Antibody variants against a PadR family regulator

The target is Transcription regulator PadR N-terminal domain-containing protein: MKISKELLKGSTSILLLSQLARGDLYGYELVKEIEKRSEGVFALKEGTLYPLLHALEAEQWVESYWSEQQGRKRKYYRITERGLKGLQEKKQEWQAYKVAVERVVGEGWA

The starting antibody Fv, with VH and VL each numbered sequentially: VH: QVQLVQSGAEVKKPGASVKVSCKASGYTFTGYFIHWVRQAPGQGLEWMGYIFPLNGGALYNEKFKGKATMTSDTSASTAYMELSSLRSDDTAVYYCARALDPLRQYLAYWGQGTTVTVSS VL: DIVMTQSPSTLSASVGDRVTITCKASQSIDSDLAWYQQKPGKAPKLLISDASTLQSGVPSRFSGSGSGTEFTLTISSLQPDDFATYFCQQTDSLPFTFGQGTKLEIK

Predicted structure:
């Protein structure tokens, strides 16, 4: 069961920021955590993941750093104070969107 | 109206460098990735990389690391690509293109292309 | 890198024909595929995103289908304006590789 790209577009930054609010992660971990928690509904690809992470970093909502473990360097991402504020705003926008959709459709979806 | 206007054709000697410009208009320049695509004469398209103009962060196709350098100037709404140590096999048309939206990196808007000729 | 292989390399057809161009990915790219049209001396033009989503202003005779590793671009009734080279591109994984192209020649 896959969510359309149009619907996914509105929620992807919330997904990334929410997971980073729980702890610093590198890209593979981020994808796997989102996939696991969504029970496979959100399966982000490199072609979606990294441009969005780079844009969030440019907006200073996220920062990155290199961490080396046993000779393997990985680029970790960390949510910033600005990113935490942005996440709250995006959650509020999403909730307002959800309520409005439900009013027009007439009932909440399963 | 989204528009990307590239600098004019260049003829260079081997070993020189060239800097191609891509001036954007009709949208918020800092909000979308600019991609660069190469097309050698009679050949297909090759993706070279992208840049996010807000902070100048660039990602390169490994094939072009060390050859291409992507930059941007937000005050001029212009992206640049510099090719160094030119060789005859760098002769190609170079395109800039803007992504469809910030999430989906389909190339919806293209510059007219800049022909770079490296005479051997 | 994901290799995108198009077939045929060249296709000759007549006005009014139904033509199909195939693009095969070396691994699954789900539906993360675009089709572009390029006329001689011009920049490519995006026709289709997400394997099947027709872009605004593109004639309805163009359609795309497929998922996973195999994708098709179909022109239901070929017009003179459709003489061009067609490229697929995957956006599933970096780098965003193109197919080698299919040149459509009108008889």
């Amino acid at each position: 069961m896959k969510i359309s790209k149009e619907l996914l577009k509105g929620s992807t930054s919330i997904l990334l920021l929410s997971q980073l609010a729980r702890g610093d992660l590198y890209g593979y971990e981020l994808v796997k955590e989102i996939e696991k928690r969504s029970e496979g509904v959100f399966a982000l690809k490199e072609g979606t993941l990294y441009p969005l992470l780079h844009a969030l970093e440019a907006e200073q909502w996220v920062e990155s750093y290199w961490s080396e473990q046993q000779g393997r360097k990985r680029k970790y991402y960390r949510i910033t104070e600005r990113g935490l504020k942005g996440l709250q705003e995006k959650k509020q926008e999403w909730q307002a969107y959800k309520v409005a959709v439900e009013r027009v459709v007439g009932e909440g979806w399963a | 109206q989204v528009q990307l206007v590239q600098s004019g054709a260049e003829v260079k000697k081997p070993g020189a460098s060239v800097k191609v410009s891509c001036k954007a208009s009709g949208y918020t320049f800092t909000g979308y990735f600019i991609h660069w695509v190469r097309q050698a004469p009679g050949q297909g398209l090759e993706w070279m990389g992208y840049i996010f103009p807000l902070n100048g962060g660039a990602l390169y196709n490994e094939k072009f690391k060390g050859k291409a350098t992507m930059t941007s100037d937000t005050s001029a709404s212009t992206a640049y690509m510099e090719l160094s140590s030119l060789r005859s096999d760098d002769t190609a048309v170079y395109y800039c293109a803007r992504a469809l939206d910030p999430l989906r990196q389909y190339l919806a808007y293209w510059g007219q292309g800049t022909t770079v000729t490296v005479s051997s | 890198d994901i290799v995108m292989t198009q077939s045929p390399s060249t296709l000759s057809a007549s006005v009014g024909d139904r033509v199909t161009i195939t693009c095969k990915a070396s691994q699954s790219i789900d539906s993360d595929l675009a089709w572009y049209q390029q006329k001689p001396g011009k920049a490519p033009k995006l026709l289709i995103s997400d394997a099947s989503t027709l872009q605004s202003g593109v004639p309805s005779r163009f359609s795309g289908s497929g998922s996973g590793t195999e994708f098709t671009l179909t022109i239901s009734s070929l017009q003179p304006d459709d003489f061009a080279t067609y490229f697929c591109q995957q956006t599933d994984s970096l780098p965003f590789t193109f197919g080698q192209g299919t040149k459509l020649e009108i008889k």

The structures and binding effects described here may be plausible, but all are computed and none is measured.

Candidate 1 makes the edits VH Y50→M and VH L54→I, both in CDR-H2, and computed binding goes down. In the starting design, VH Y50 rests against target P51 and H54 and hydrogen-bonds to the histidine, while VH L54 contacts target A58 and E59. Methionine lacks tyrosine's ring and hydroxyl, a possible cost, but the variant has no reliable modelled pose to check. The starting design remains the current lead.

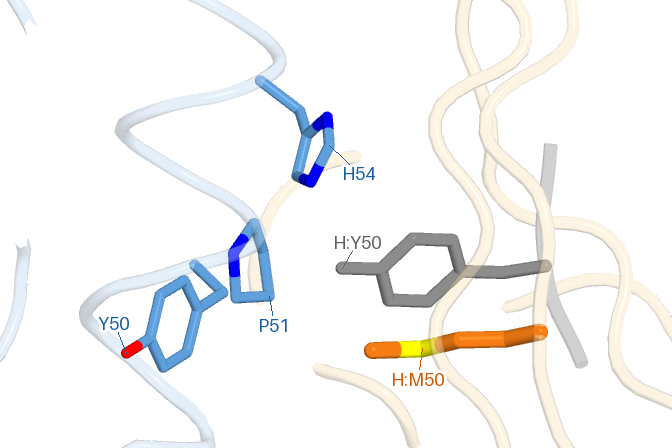
VH Y50→M beside target Y50, P51 and H54, with the old side chain gray, the new one orange and target residues blue. In every panel, a dashed line is a polar contact in that particular model; a bond that most other predictions lack is treated as absent in the text.

Candidate 2, with VH L59→S and VH Y106→R, is predicted to weaken binding greatly. VH L59 lies against target H54, and VH Y106 in CDR-H3 only grazes target K5. Serine offers less surface to the histidine, and arginine could bring positive charge near the lysine. Both explanations are inferences, since the new complex is uncertain.

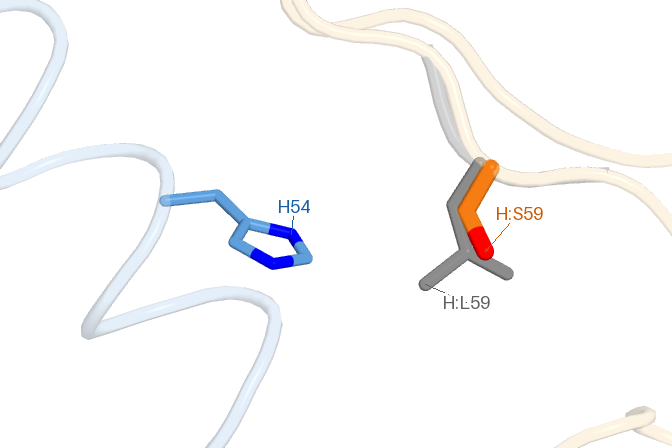
VH L59→S near target H54, overlaid on the earlier design's pose.

Candidate 3 pairs VH Y50→M with VH N55→Y, and the predicted effect is strongly negative. The ring that meets target P51 and H54 is removed, while VH N55, which sits against target A58, becomes much larger. Tyrosine may crowd the target helix there, though the variant cannot be placed with confidence.

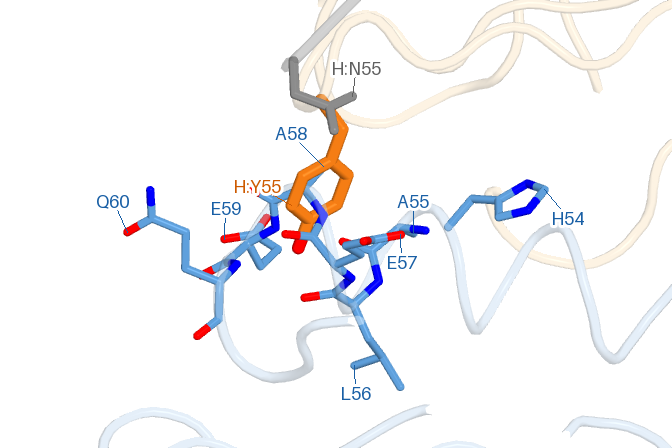
VH N55→Y beside target H54 through Q60, overlaid on the earlier design's pose.

With VH N55→G and VL L94→V in candidate 4, computed binding goes down sharply. Glycine removes the side chain next to target A58. VL L94, in CDR-L3, contacts target Y50 and makes a backbone hydrogen bond to target E46, and the shorter valine may not reach the tyrosine. No dependable pose shows what either edit does.

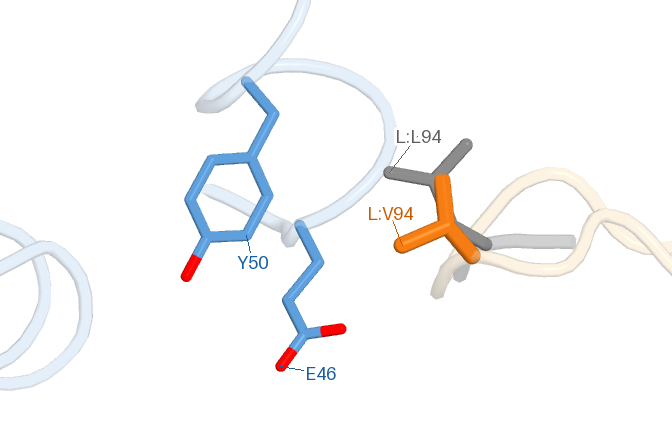
VL L94→V with target E46 and Y50.

Candidate 5 combines VH Y50→I and VH N55→Y for a large negative predicted effect. Isoleucine, like methionine, cannot reproduce the hydroxyl's hydrogen bond to target H54, and the bulky tyrosine again replaces the residue facing target A58. The geometry is unresolved. Sharing VH N55→Y with candidate 3 makes that edit suspect, but both candidates also lose VH Y50.

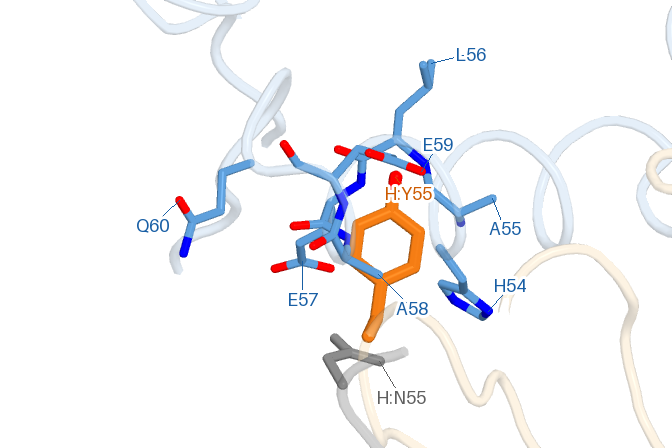
VH N55→Y superimposed on the earlier design's pose, with target A58 and its neighbours.

Candidate 6 carries VH L54→K and VH R104→Y and is predicted to strengthen binding. VH K54 keeps the contact with target A58 and forms a salt bridge with target E59, whose charge leucine could not complement. In CDR-H3, VH R104 holds a positive charge close to target K9, whereas tyrosine lies against target K5 and K9. An aromatic ring suits the long hydrocarbon stems of lysines. The new bridge and the relief of repulsion may both contribute, and both edits go forward in the current lead.

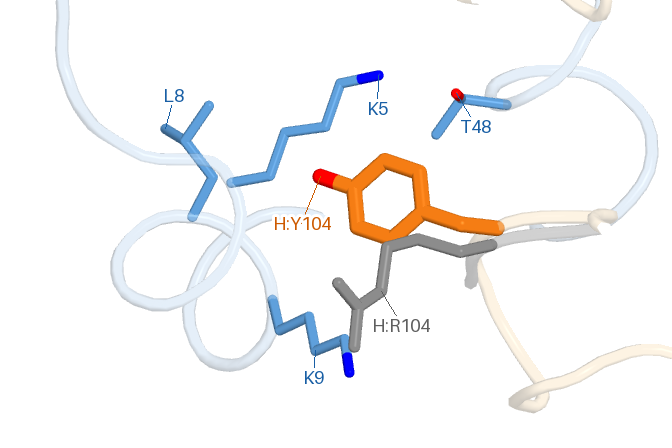
VH R104→Y among target K5, L8, K9 and T48.

For candidate 7, VH Y104→F with VL D92→N, the predicted effect is negative. Phenylalanine still meets target K5 and K9 and also reaches target L8 and T48. VL N92 retains its contact with target K45 and its backbone hydrogen bonds with target E46 and G47, but the neutral amide loses the salt bridge to that lysine. The wider packing apparently fails to make up for the lost charge, the lost hydroxyl or both.

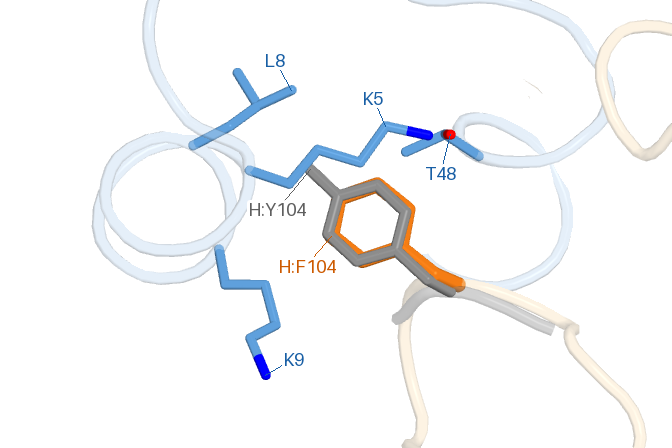
VH Y104→F with target K5, L8, K9 and T48.

Candidate 8 introduces VH P102→L and VH L103→W in CDR-H3, and computed binding goes up. The proline has no consistent target contact, while leucine reaches target A55. At VH 103, tryptophan keeps the packing against target K9 and L52, gives up target T48 and adds a hydrogen bond to the backbone of target K9. Larger hydrophobic side chains seem to fit this helical surface, although their separate contributions are unknown. Both edits join the current lead.

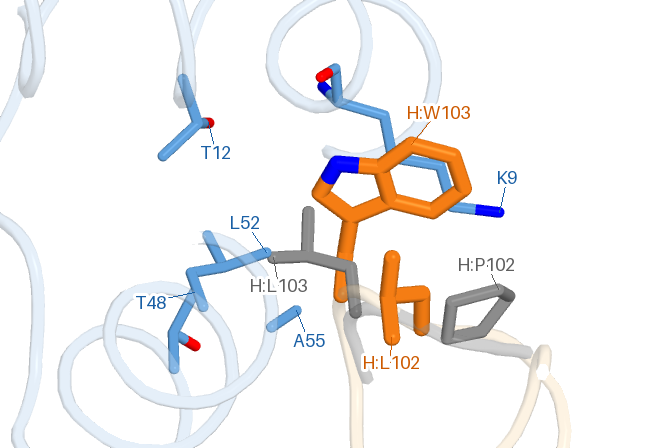
VH P102→L and VH L103→W with target K9, T12, T48, L52 and A55.

In candidate 9, VH Y104→K and VL L94→Q are predicted to weaken binding severely. Lysine puts a positive charge where tyrosine lies against target K5 and K9, and glutamine places a polar group where leucine meets target E46 and Y50. Repulsion and poorer hydrophobic packing are reasonable guesses in the absence of a trustworthy structure.

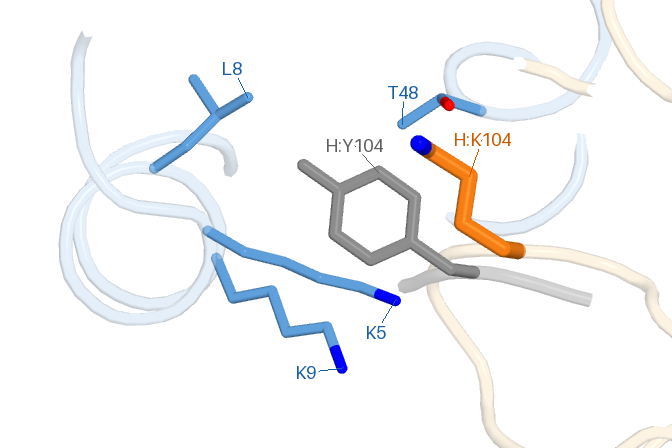
VH Y104→K near target K5, L8, K9 and T48.

Candidate 10 makes VL S31→D and VL L94→V, and computed binding goes down. In CDR-L1, aspartate turns serine's marginal contact with target K5 into a salt bridge. Valine, however, loses both the packing against target Y50 and the backbone hydrogen bond to target E46, which it now only brushes. VH K54 also loses its packing against target E59. These losses probably outweigh the new bridge, and neither edit is kept.

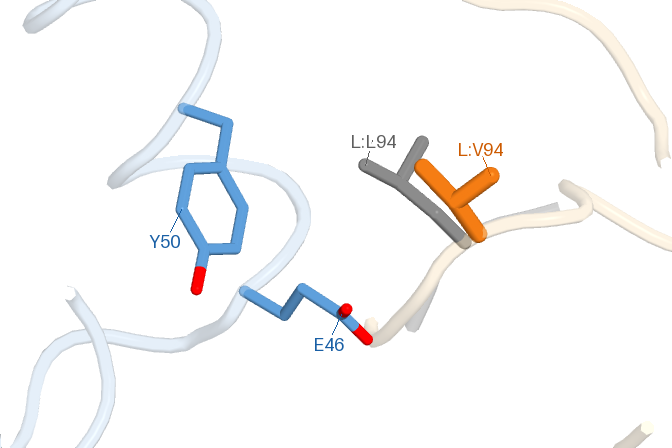
VL L94→V beside target E46 and Y50.

Candidate 11 applies VH Y104→F and VL D92→N to the current lead, now carrying VH L102 and W103, and the predicted effect is negative. Phenylalanine preserves the contacts with target K5 and K9. VL N92 loses the salt bridge to target K45 and the backbone hydrogen bond with target E46, and VL D30 loses its own bridge to target K45. Together with candidate 7, this suggests that the lysine needs an acidic partner, though the edits are not separated.

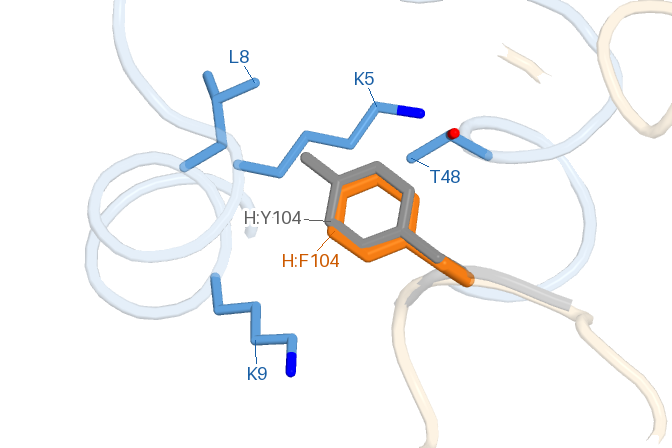
VH Y104→F alongside target K5, L8, K9 and T48.

With VH F33→G and VH Y50→H, candidate 12 sends computed binding down steeply. In the current lead, VH F33 of CDR-H1 covers target P51 and H54, and VH Y50 also rests on the proline. Glycine makes no lasting contact, and the new histidine only skims target H54. Elsewhere, VH L102 leaves target A55, VH L59 gains contact with target Y50, and VH W103 gains a backbone hydrogen bond to target T48. These gains seem a poor substitute for two aromatic rings against the helix.

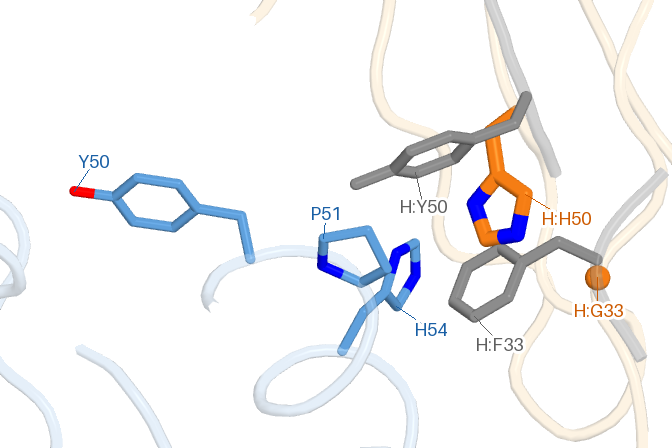
VH F33→G and VH Y50→H with target Y50, P51 and H54.

Candidate 13, with VH Y104→Q and VL D32→A, is predicted to weaken binding. Glutamine stays against target K9 but no longer meets target K5, and alanine removes a salt bridge to target K5. The hydrogen bonds from VH Y106 to that lysine and from VH W103 to the backbone of target K9 also disappear. The losses cluster around target K5, suggesting that it benefits from both acidic and aromatic neighbours.

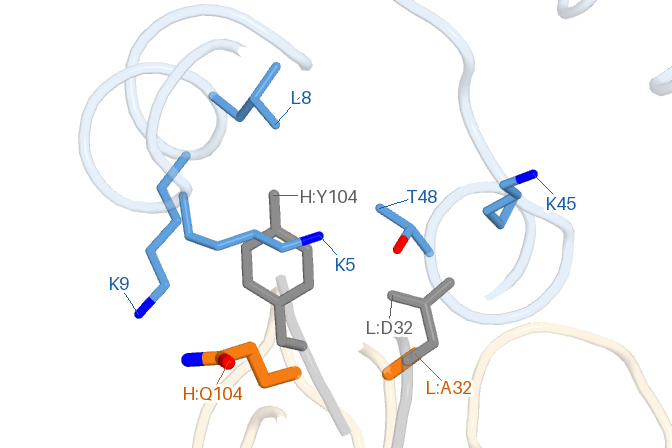
VH Y104→Q and VL D32→A with target K5, L8, K9, K45 and T48.

VH Y104→K and VL S93→D give candidate 14 a negative predicted effect. VH K104 hydrogen-bonds to target T48 but trades the ring's packing for a positive charge near target K5. VL S93 has only slight contact with target E46 and G47, whereas aspartate presses against the like-charged glutamate. VH W103 gains packing with target L8, T12 and T48 but loses its hydrogen bond to the target K9 backbone. The VH Y106 bond to target K5 and the VL D30 bridge to target K45 also go. Either charge mismatch could account for the decline.

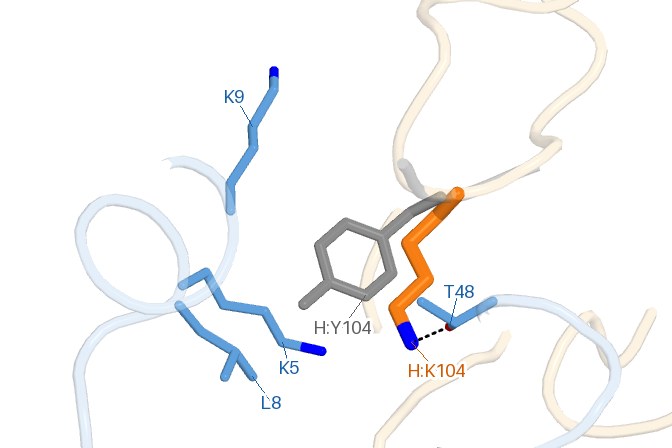
VH Y104→K among target K5, L8, K9 and T48.

Candidate 15 combines VH Y104→F and VL L94→F, and computed binding goes down by a wide margin. The model gives no convincing arrangement of the complex. Since phenylalanine at VH 104 keeps its contacts with target K5 and K9 in candidates 7 and 11, suspicion falls on VL F94, whose rigid ring may not fit where leucine meets target E46 and Y50.

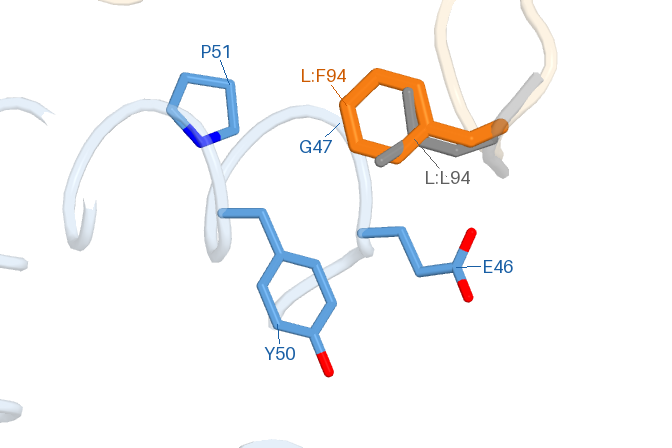
VL L94→F with target E46, G47, Y50 and P51.

Candidate 16 carries VH G57→D and VL D92→K, which are predicted to weaken binding greatly. VL D92 pairs with target K45 and bonds to the backbone of target E46 and G47, so reversing its charge would be expected to repel the lysine and disturb that loop. VH G57 lies at the edge of contact with target H54 and may have little room for a side chain. The pose is too uncertain to confirm either idea.

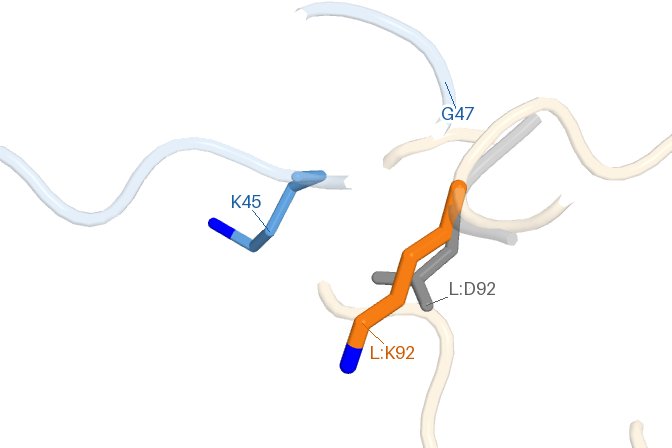
VL D92→K near target K45 and G47.

With VH F52→M and VL S31→D in candidate 17, computed binding goes up. In CDR-H2, methionine keeps phenylalanine's contact with target A58 and drops the one with target A55, which does not explain a gain. VL D31 replaces a glancing contact with a salt bridge to target K5, as in candidate 10, but here VL L94 is intact. The bridge is a plausible contributor, though neither edit is tested alone. Both are kept.

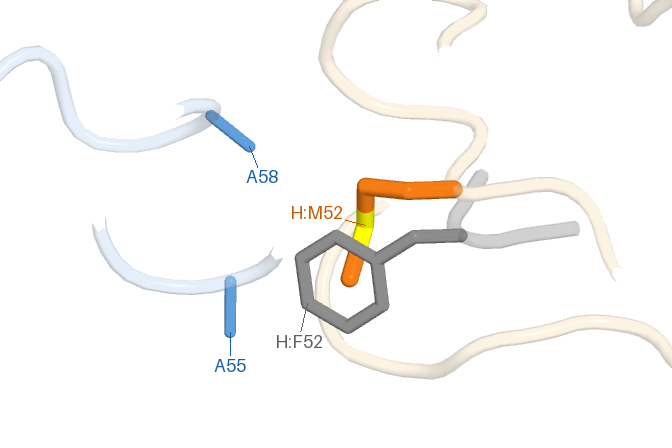
VH F52→M beside target A55 and A58.

Candidate 17 is the best design overall, with predicted binding far stronger than at the start. It carries VH F52→M, L54→K, P102→L, L103→W and R104→Y, together with VL S31→D, and its interface is modelled with confidence.

Its sequence is: VH: QVQLVQSGAEVKKPGASVKVSCKASGYTFTGYFIHWVRQAPGQGLEWMGYIMPKNGGALYNEKFKGKATMTSDTSASTAYMELSSLRSDDTAVYYCARALDLWYQYLAYWGQGTTVTVSS VL: DIVMTQSPSTLSASVGDRVTITCKASQSIDDDLAWYQQKPGKAPKLLISDASTLQSGVPSRFSGSGSGTEFTLTISSLQPDDFATYFCQQTDSLPFTFGQGTKLEIK

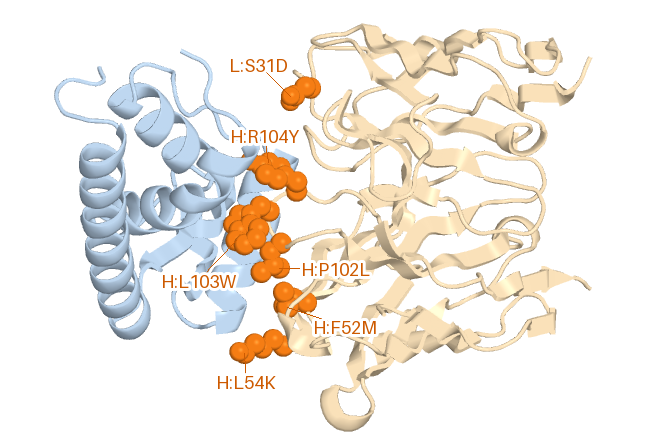
The whole final complex, with the target pale blue, the binder pale orange and side chains that differ from the start as orange spheres.

The predictions favor a binder that meets this target's lysines with acids: VL D31, D32 and D50 at target K5, VH D101 at target K9, and VL D30 and D92 at target K45. Aromatic residues complete that region, with VH W103 against target K9 and L52, VH Y104 against target K5, K9 and T48, and VH Y106 hydrogen-bonded to target K5. Positive charge has a place at VH 54, opposite target E59.

Along the helix from target Y50 to A58, the favored side chains are mostly hydrophobic: the rings of VH F33 and Y50 over target P51 and H54, VH L59 at target H54, VH L102 at target A55, and VH M52 beside the compact VH N55 at target A58. Leucine looks best suited to VL 94, since candidates with valine, glutamine or phenylalanine there all have weaker computed binding. The predictions argue against positive charge at VH 104, removing the acids at VL 32 or 92, adding an acid beside target E46, and replacing the rings at VH 33 and 50. Because every candidate changes two residues, each preference at a single position remains an inference.